# Side-chain swaps in a minibinder against an ABM domain-containing protein

The target is an ABM domain-containing protein from the Terrabacteria group.

Target sequence: MSVVKINAIHVPEGKGPELEQASRPVPTRWTPGFEGFQLLRPVKGDDRYFVVTTWATEEDYRNWRDGKAGEHHGGDRRPVATGADLLEFETVEF

Starting binder sequence: SEEDEERDLYILLNVFLIFAEILNEAKFALENGTYDDPEAEGLDPEEFARFVKRKARRRMRRVYRRNMRKIKSPSVKYRLRLLYDVMIAIVN

Here is the predicted structure of the unmutated complex.
Amino acid sequence: MSVVKINAIHVPEGKGPELEQASRPVPTRWTPGFEGFQLLRPVKGDDRYFVVTTWATEEDYRNWRDGKAGEHHGGDRRPVATGADLLEFETVEF
Amino acid sequence: SEEDEERDLYILLNVFLIFAEILNEAKFALENGTYDDPEAEGLDPEEFARFVKRKARRRMRRVYRRNMRKIKSPSVKYRLRLLYDVMIAIVN
Repeated sequence: MSVVKINAIHVPEGKGPELEQASRPVPTRWTPGFEGFQLLRPVKGDDRYFVVTTWATEEDYRNWRDGKAGEHHGGDRRPVATGADLLEFETVEF
Repeated sequence: SEEDEERDLYILLNVFLIFAEILNEAKFALENGTYDDPEAEGLDPEEFARFVKRKARRRMRRVYRRNMRKIKSPSVKYRLRLLYDVMIAIVN
């Protein structure tokens, strides 16, 4: 069952183009279960950028989160991605 | 080489997602007044906010430096710098 994780971030005025340029084409084949990446620019209704990742299963996301993300820290406890700005979804199959 | 550039782009993707998680942790801490670090204890709200932001910036800098050393492609290095600058601006 496919899952979608969205990190919503407030980008300071004028910094959107820089974020978009940094995020241009990113390969997916090196991360087990990773299916895609999208950066959504706000237009109306919400003023945040959405960093959208799609994973084949929740377990694939958790394996990445607990493995690779944890390696960025030299001595502090690995942060747990929780809070109002992380949105989690399951895709509906028809 | 193509292999080196693909590896560099993979590194960039992981860093981007790690930065996003650091931001979310910082926002959660600021919204709830809680941070899992003994040095945060006893701080008034203004001191606490400065502490959380400083820790987020330090964590991002560490991730940035570690991964910049691994990247060989000049174009990918440029993109990582852009990403880092934006993420720091968001924290500030």

All structures here, and all gains, losses and neutral results, are computed rather than measured.

## Round 1: L13Y + R66Q

Binder Leu13, on helix 1, lies against target Val26, Phe34 and Phe37, while Arg66, on helix 2, touches target His72. The pair is predicted to be damaging, so the start remains the running best. Tyr13 keeps the same partners and Gln66 hydrogen-bonds to target His72, leaving no obvious cause in the contacts.

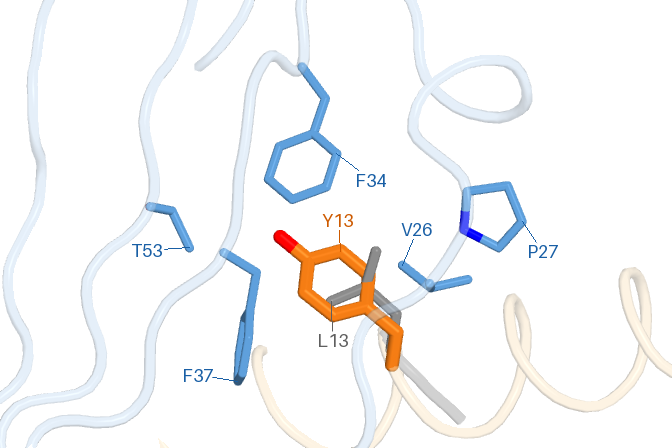
L13Y near target Val26, Phe34 and Phe37, with the old side chain gray, the new one orange and target residues blue. Each close-up shows one of several predicted models, with close polar atoms joined by dashes; only those that persist from model to model count as bonds in the text.

## Round 2: F16K + I22Q + L83I

Binder Phe16 sits among target Leu19, Phe37 and Val51. Binder Ile22 has no steady partner, and Leu83, on helix 3, grazes target Leu19 and Ala22. The set is predicted to be severely damaging and is dropped. Lys16 turns to target Ser23, and Ile83 touches target Ala22. Replacing a ring with a charge among nonpolar neighbours is the likeliest cost.

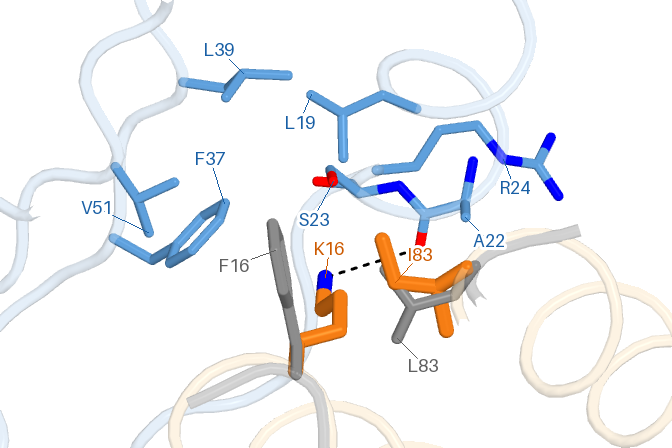
F16K and L83I near target Leu19, Ala22, Ser23 and Phe37.

## Round 3: D36E + R79L + V86Q

The binder's loop residue Asp36 forms a salt bridge with target Arg77. On helix 3, Arg79 hydrogen-bonds to the target backbone at Ala22 and Arg24, and Val86 touches target Glu18 and Leu19. These swaps are predicted to be tolerated, without gain, and are not kept. The bridge and backbone bonds disappear, perhaps offset partly by a hydrogen bond from Gln86 to target Glu18.

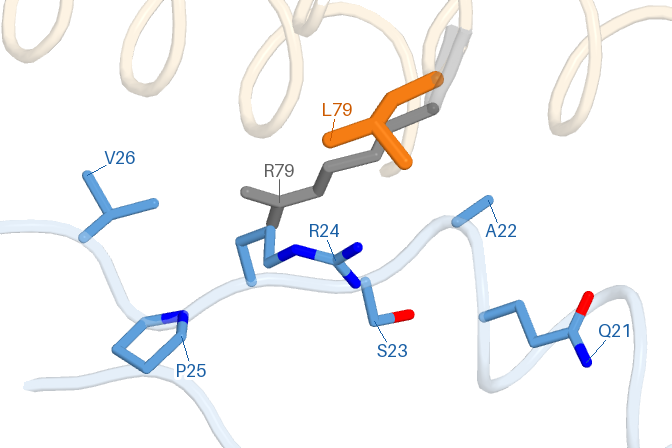
R79L beside target Ala22 and Arg24.

## Round 4: I18Y + N24H + R59N

Binder Ile18 touches target His72, Asn24 hydrogen-bonds to target Asn7, and Arg59 brushes target Pro79. The combination is predicted to be neutral, and the running best stands. His24 preserves the hydrogen bond and Tyr18 adds target Lys68 and Pro79, but the broader contact brings no evident benefit.

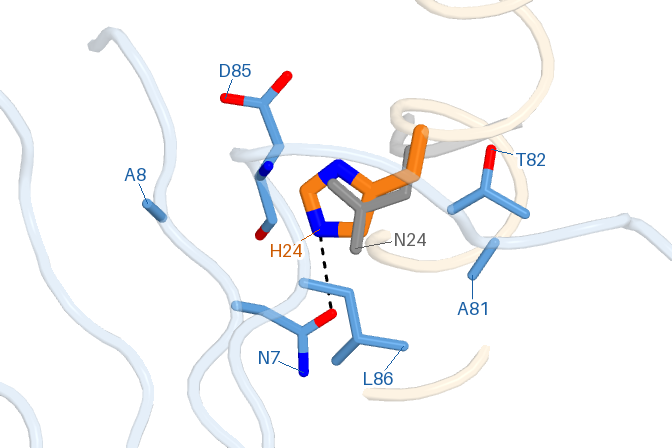
N24H near target Asn7, Ala81 and Asp85.

## Round 5: F28Q + L82I

Binder Phe28 rests on target Gly83, and Leu82 on target Glu18 and Gln21. Predicted to be tolerated but no better, the pair is left behind. Gln28 adds target Ala81 and Ala84 while Ile82 loses target Gln21, possibly an even trade.

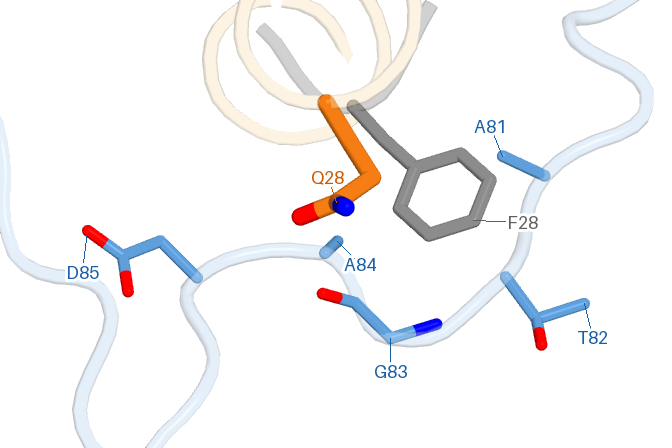
F28Q beside target Ala81, Gly83 and Ala84.

## Round 6: L9D

Binder Leu9, early in helix 1, leans on target Pro27. The swap is predicted to be advantageous and gives a new running best. Asp9 only skims target Val26, while binder Phe16 gains target Leu39. A small shift in seating may be responsible, since the aspartate's own contacts explain little.

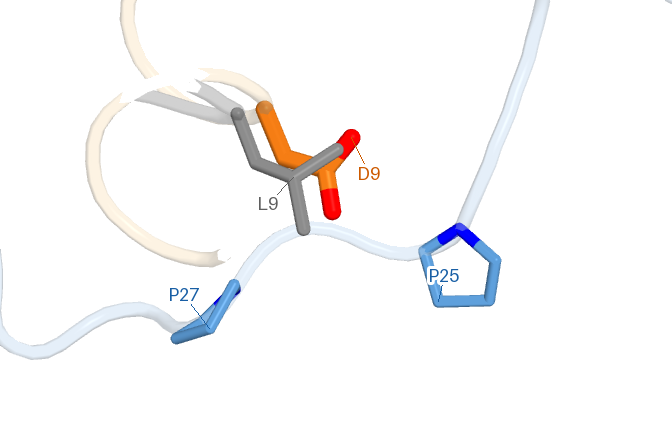
L9D near target Pro25 and Pro27.

## Round 7: N14Q

Binder Asn14 touches and hydrogen-bonds to target Trp64. Lengthening it is predicted to be neutral, so Asn14 stays. Glutamine makes the same bond, suggesting that either amide serves in this setting.

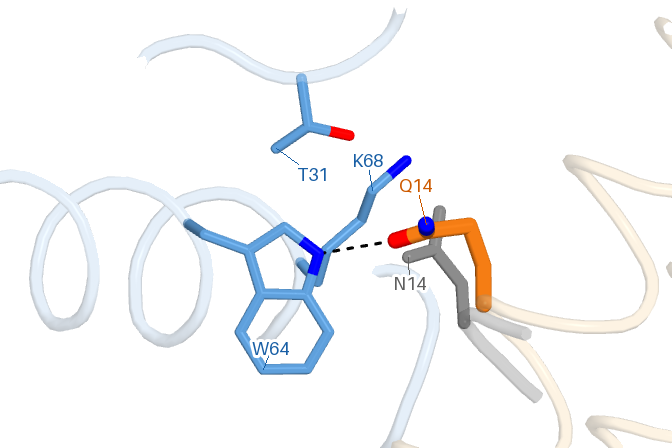
N14Q near target Thr31, Trp64 and Lys68.

## Round 8: E5S + F16Y + A20L

On helix 1, Glu5 has no lasting target contact, Phe16 nestles among target Leu19, Phe37, Leu39 and Val51, and Ala20 touches target Asn7. Together the swaps are predicted to be advantageous, and all enter the running best.

Tyr16 retains target Phe37 and Val51 and hydrogen-bonds to target Ser23, while Leu20 extends to target Val51. A hydroxyl-bearing ring plausibly suits this nonpolar site with its nearby serine, and leucine may fill space beside it, though their contributions are not separated.

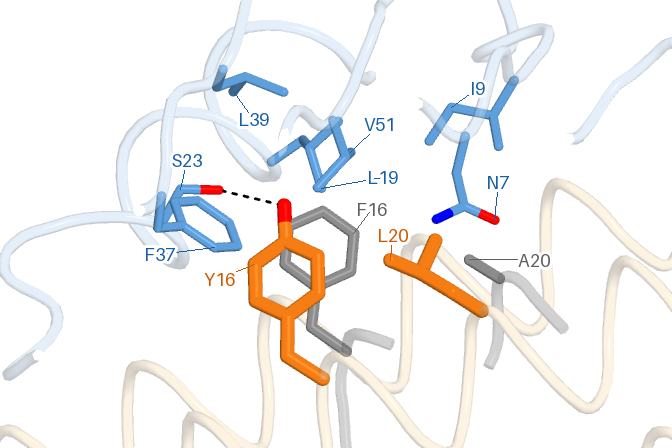
F16Y and A20L among target Asn7, Ser23, Phe37 and Val51.

## Round 9: E6K + L17A

Binder Glu6 forms a salt bridge with target Arg29, and Leu17 lies against target Trp55 and Trp64. The pair is predicted to be damaging and is discarded. Lys6 puts positive charge beside the arginine, and Ala17 no longer reaches target Trp55. Repulsion, thinner packing or both could be responsible.

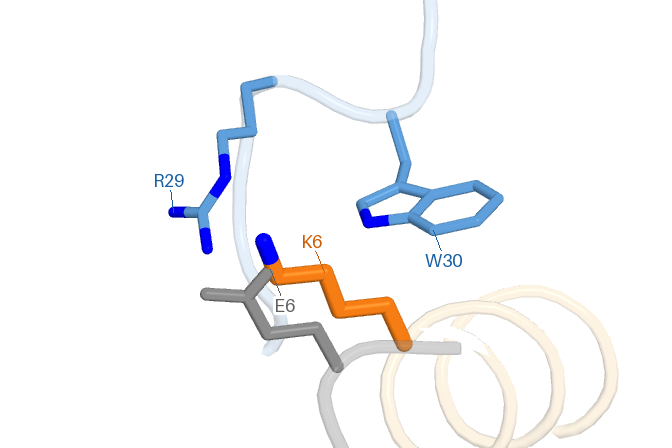
E6K beside target Arg29 and Trp30.

## Round 10: D9L + N14Q

Binder Asp9 now touches target Pro27, while Asn14 meets target Lys68 and hydrogen-bonds to target Trp64. This pair is predicted to be advantageous and is carried forward. Leu9 covers target Val26 and Pro27, and Gln14 hydrogen-bonds to both Thr31 and Trp64 of the target. Since leucine earlier fares worse than aspartate and N14Q alone is neutral, the benefit probably depends on their pairing or on the round 8 swaps.

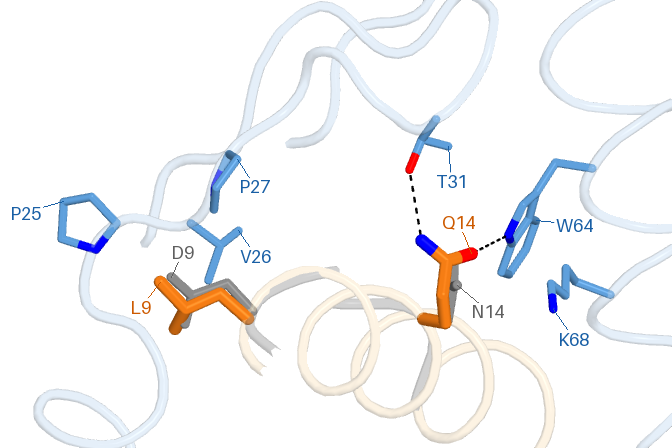
N14Q and D9L near target Val26, Pro27, Thr31 and Trp64.

## Round 11: E6D + E25M + E31Y

Along helix 1, Glu6 pairs with target Arg29, Glu25 hydrogen-bonds to target His73, and Glu31 sits near the like-charged target Asp85. The set is predicted to be tolerated, with no gain, and is not adopted. Asp6 keeps the salt bridge, Met25 loses the hydrogen bond, and Tyr31 removes the charge conflict, so the effects may cancel.

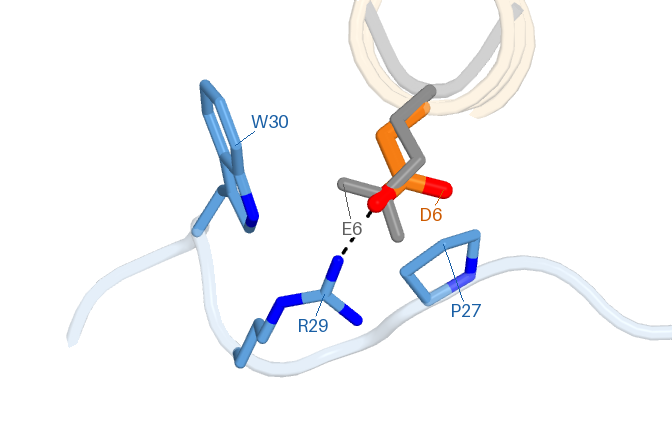
E6D near target Pro27, Arg29 and Trp30.

## Round 12: Y16A + L17F

Binder Tyr16 engages target Ser23, Phe37 and Val51, and Leu17 meets target Phe34, Trp55 and Trp64. The change is predicted to be severely damaging and is rejected. Ala16 has no steady contact, Phe17 lies on target Thr53 and Trp64, and binder Gln14 loses its hydrogen bonds. A ring at position 17 apparently cannot replace the one removed next door.

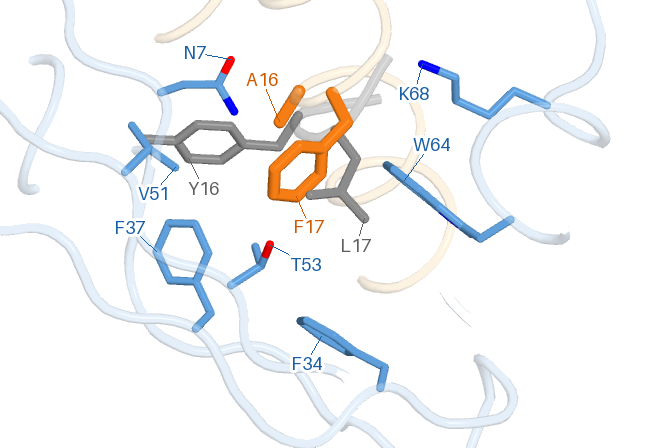
L17F and Y16A among target Phe37, Val51, Thr53 and Trp64.

## Round 13: R59W + R79W

Binder Arg59 touches target His73, and Arg79 bonds to the target backbone at Ala22 and Arg24. The tryptophans are predicted to be neutral, leaving the running best unchanged. Trp59 rests on target His72 and Trp79 on target Arg24. As in round 3, the backbone bonds seem dispensable.

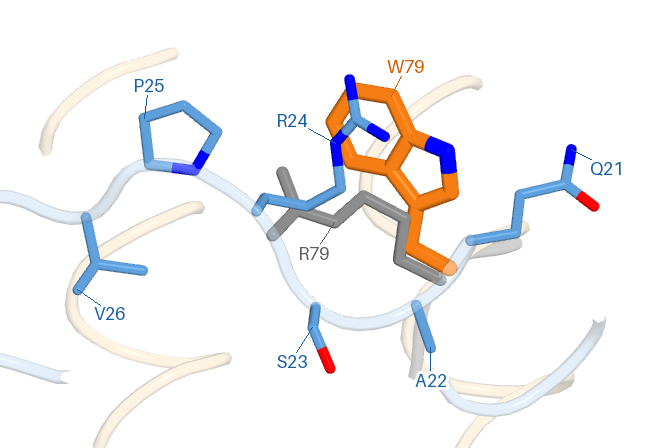
R79W beside target Ala22 and Arg24.

## Round 14: L9I + Y16F + L83Y

Binder Leu9 covers target Val26 and Pro27, Tyr16 hydrogen-bonds to target Ser23, and Leu83 touches target Ala22. Predicted to be severely damaging, the set is dropped. Ile9 keeps the same partners, but Phe16 loses the serine bond, which Tyr83 takes over. The missing hydroxyl at position 16 may matter, as may crowding by the new ring.

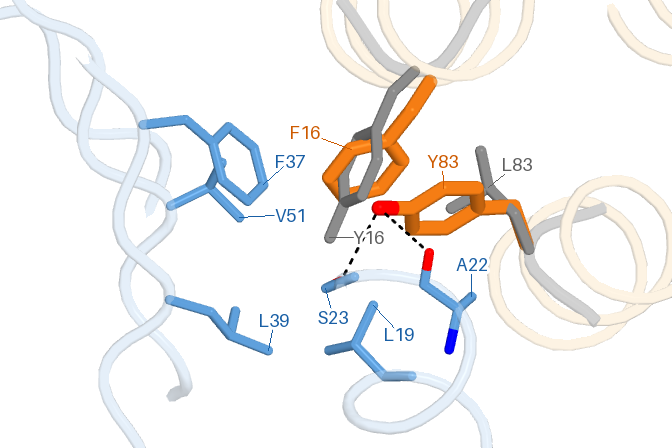
Y16F and L83Y near target Leu19, Ala22, Ser23 and Phe37.

## Round 15: L13Y + I18R + L82A

Binder Leu13 contacts target Val26 and Phe34, Ile18 target Trp64 and His72, and Leu82 target Glu18 and Gln21. The swaps are predicted to be severely damaging, and none is kept. Tyr13 trades target Phe34 for Phe37, while Arg18 and Ala82 make only marginal contact. Lost packing probably contributes, and tyrosine may fit poorly at position 13.

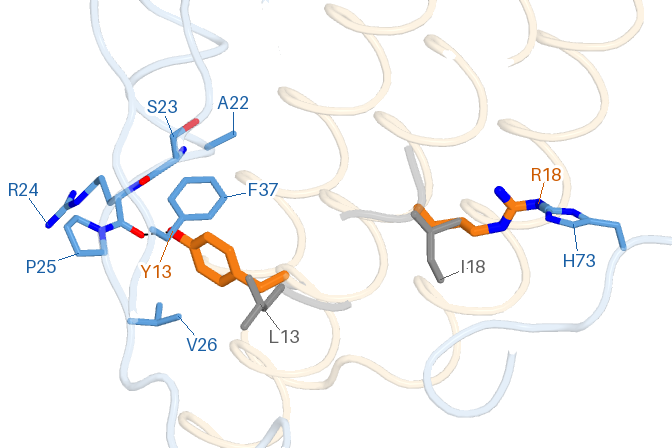
L13Y and I18R with target Val26, Phe37 and His73.

## Round 16: F28E

Binder Phe28 now only grazes target Thr82, Gly83 and Ala84. The swap is predicted to be tolerated without improvement, and the running best holds. Glu28 settles against target Ala84, suggesting that this position has little need for a ring.

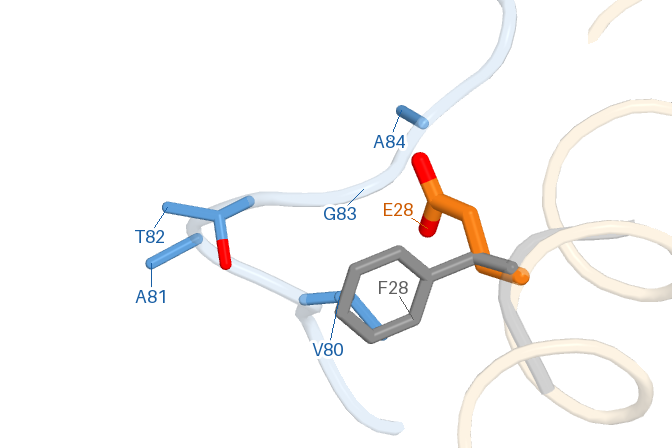
F28E beside target Thr82, Gly83 and Ala84.

## The resulting design

The overall best comes from round 10 and differs from the start by E5S + N14Q + F16Y + A20L. Together these are predicted to be strongly advantageous, with a confidently modelled interface.

Final binder sequence: SEEDSERDLYILLQVYLIFLEILNEAKFALENGTYDDPEAEGLDPEEFARFVKRKARRRMRRVYRRNMRKIKSPSVKYRLRLLYDVMIAIVN

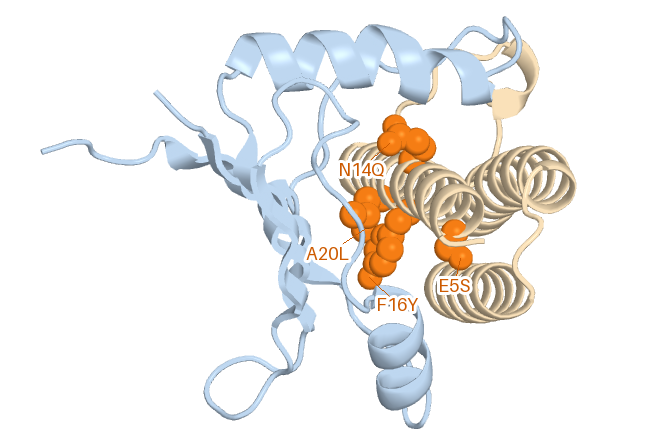
The final complex, with the target pale blue, the binder pale orange and side chains that differ from the start as orange spheres.

## What the target wants from a binder

The predictions favor an interface carried by binder helix 1, although most evidence comes from combined swaps. At its centre they favor Tyr16, with its ring against target Phe37 and Val51 and a hydrogen bond to target Ser23. Around it they favor aliphatic side chains: binder Leu13, Leu17, Ile18 and Leu20. Polar support comes from an acid at position 6 facing target Arg29 and an amide at 14 facing target Trp64. The preference at position 9 depends on context.

Binder positions 28, 59 and 79 appear permissive. The swaps to avoid, each seen only within sets predicted to be damaging, are chiefly lysine or alanine at 16, tyrosine at 13 or 83, alanine or phenylalanine at 17, and positive charge at 6 or 18.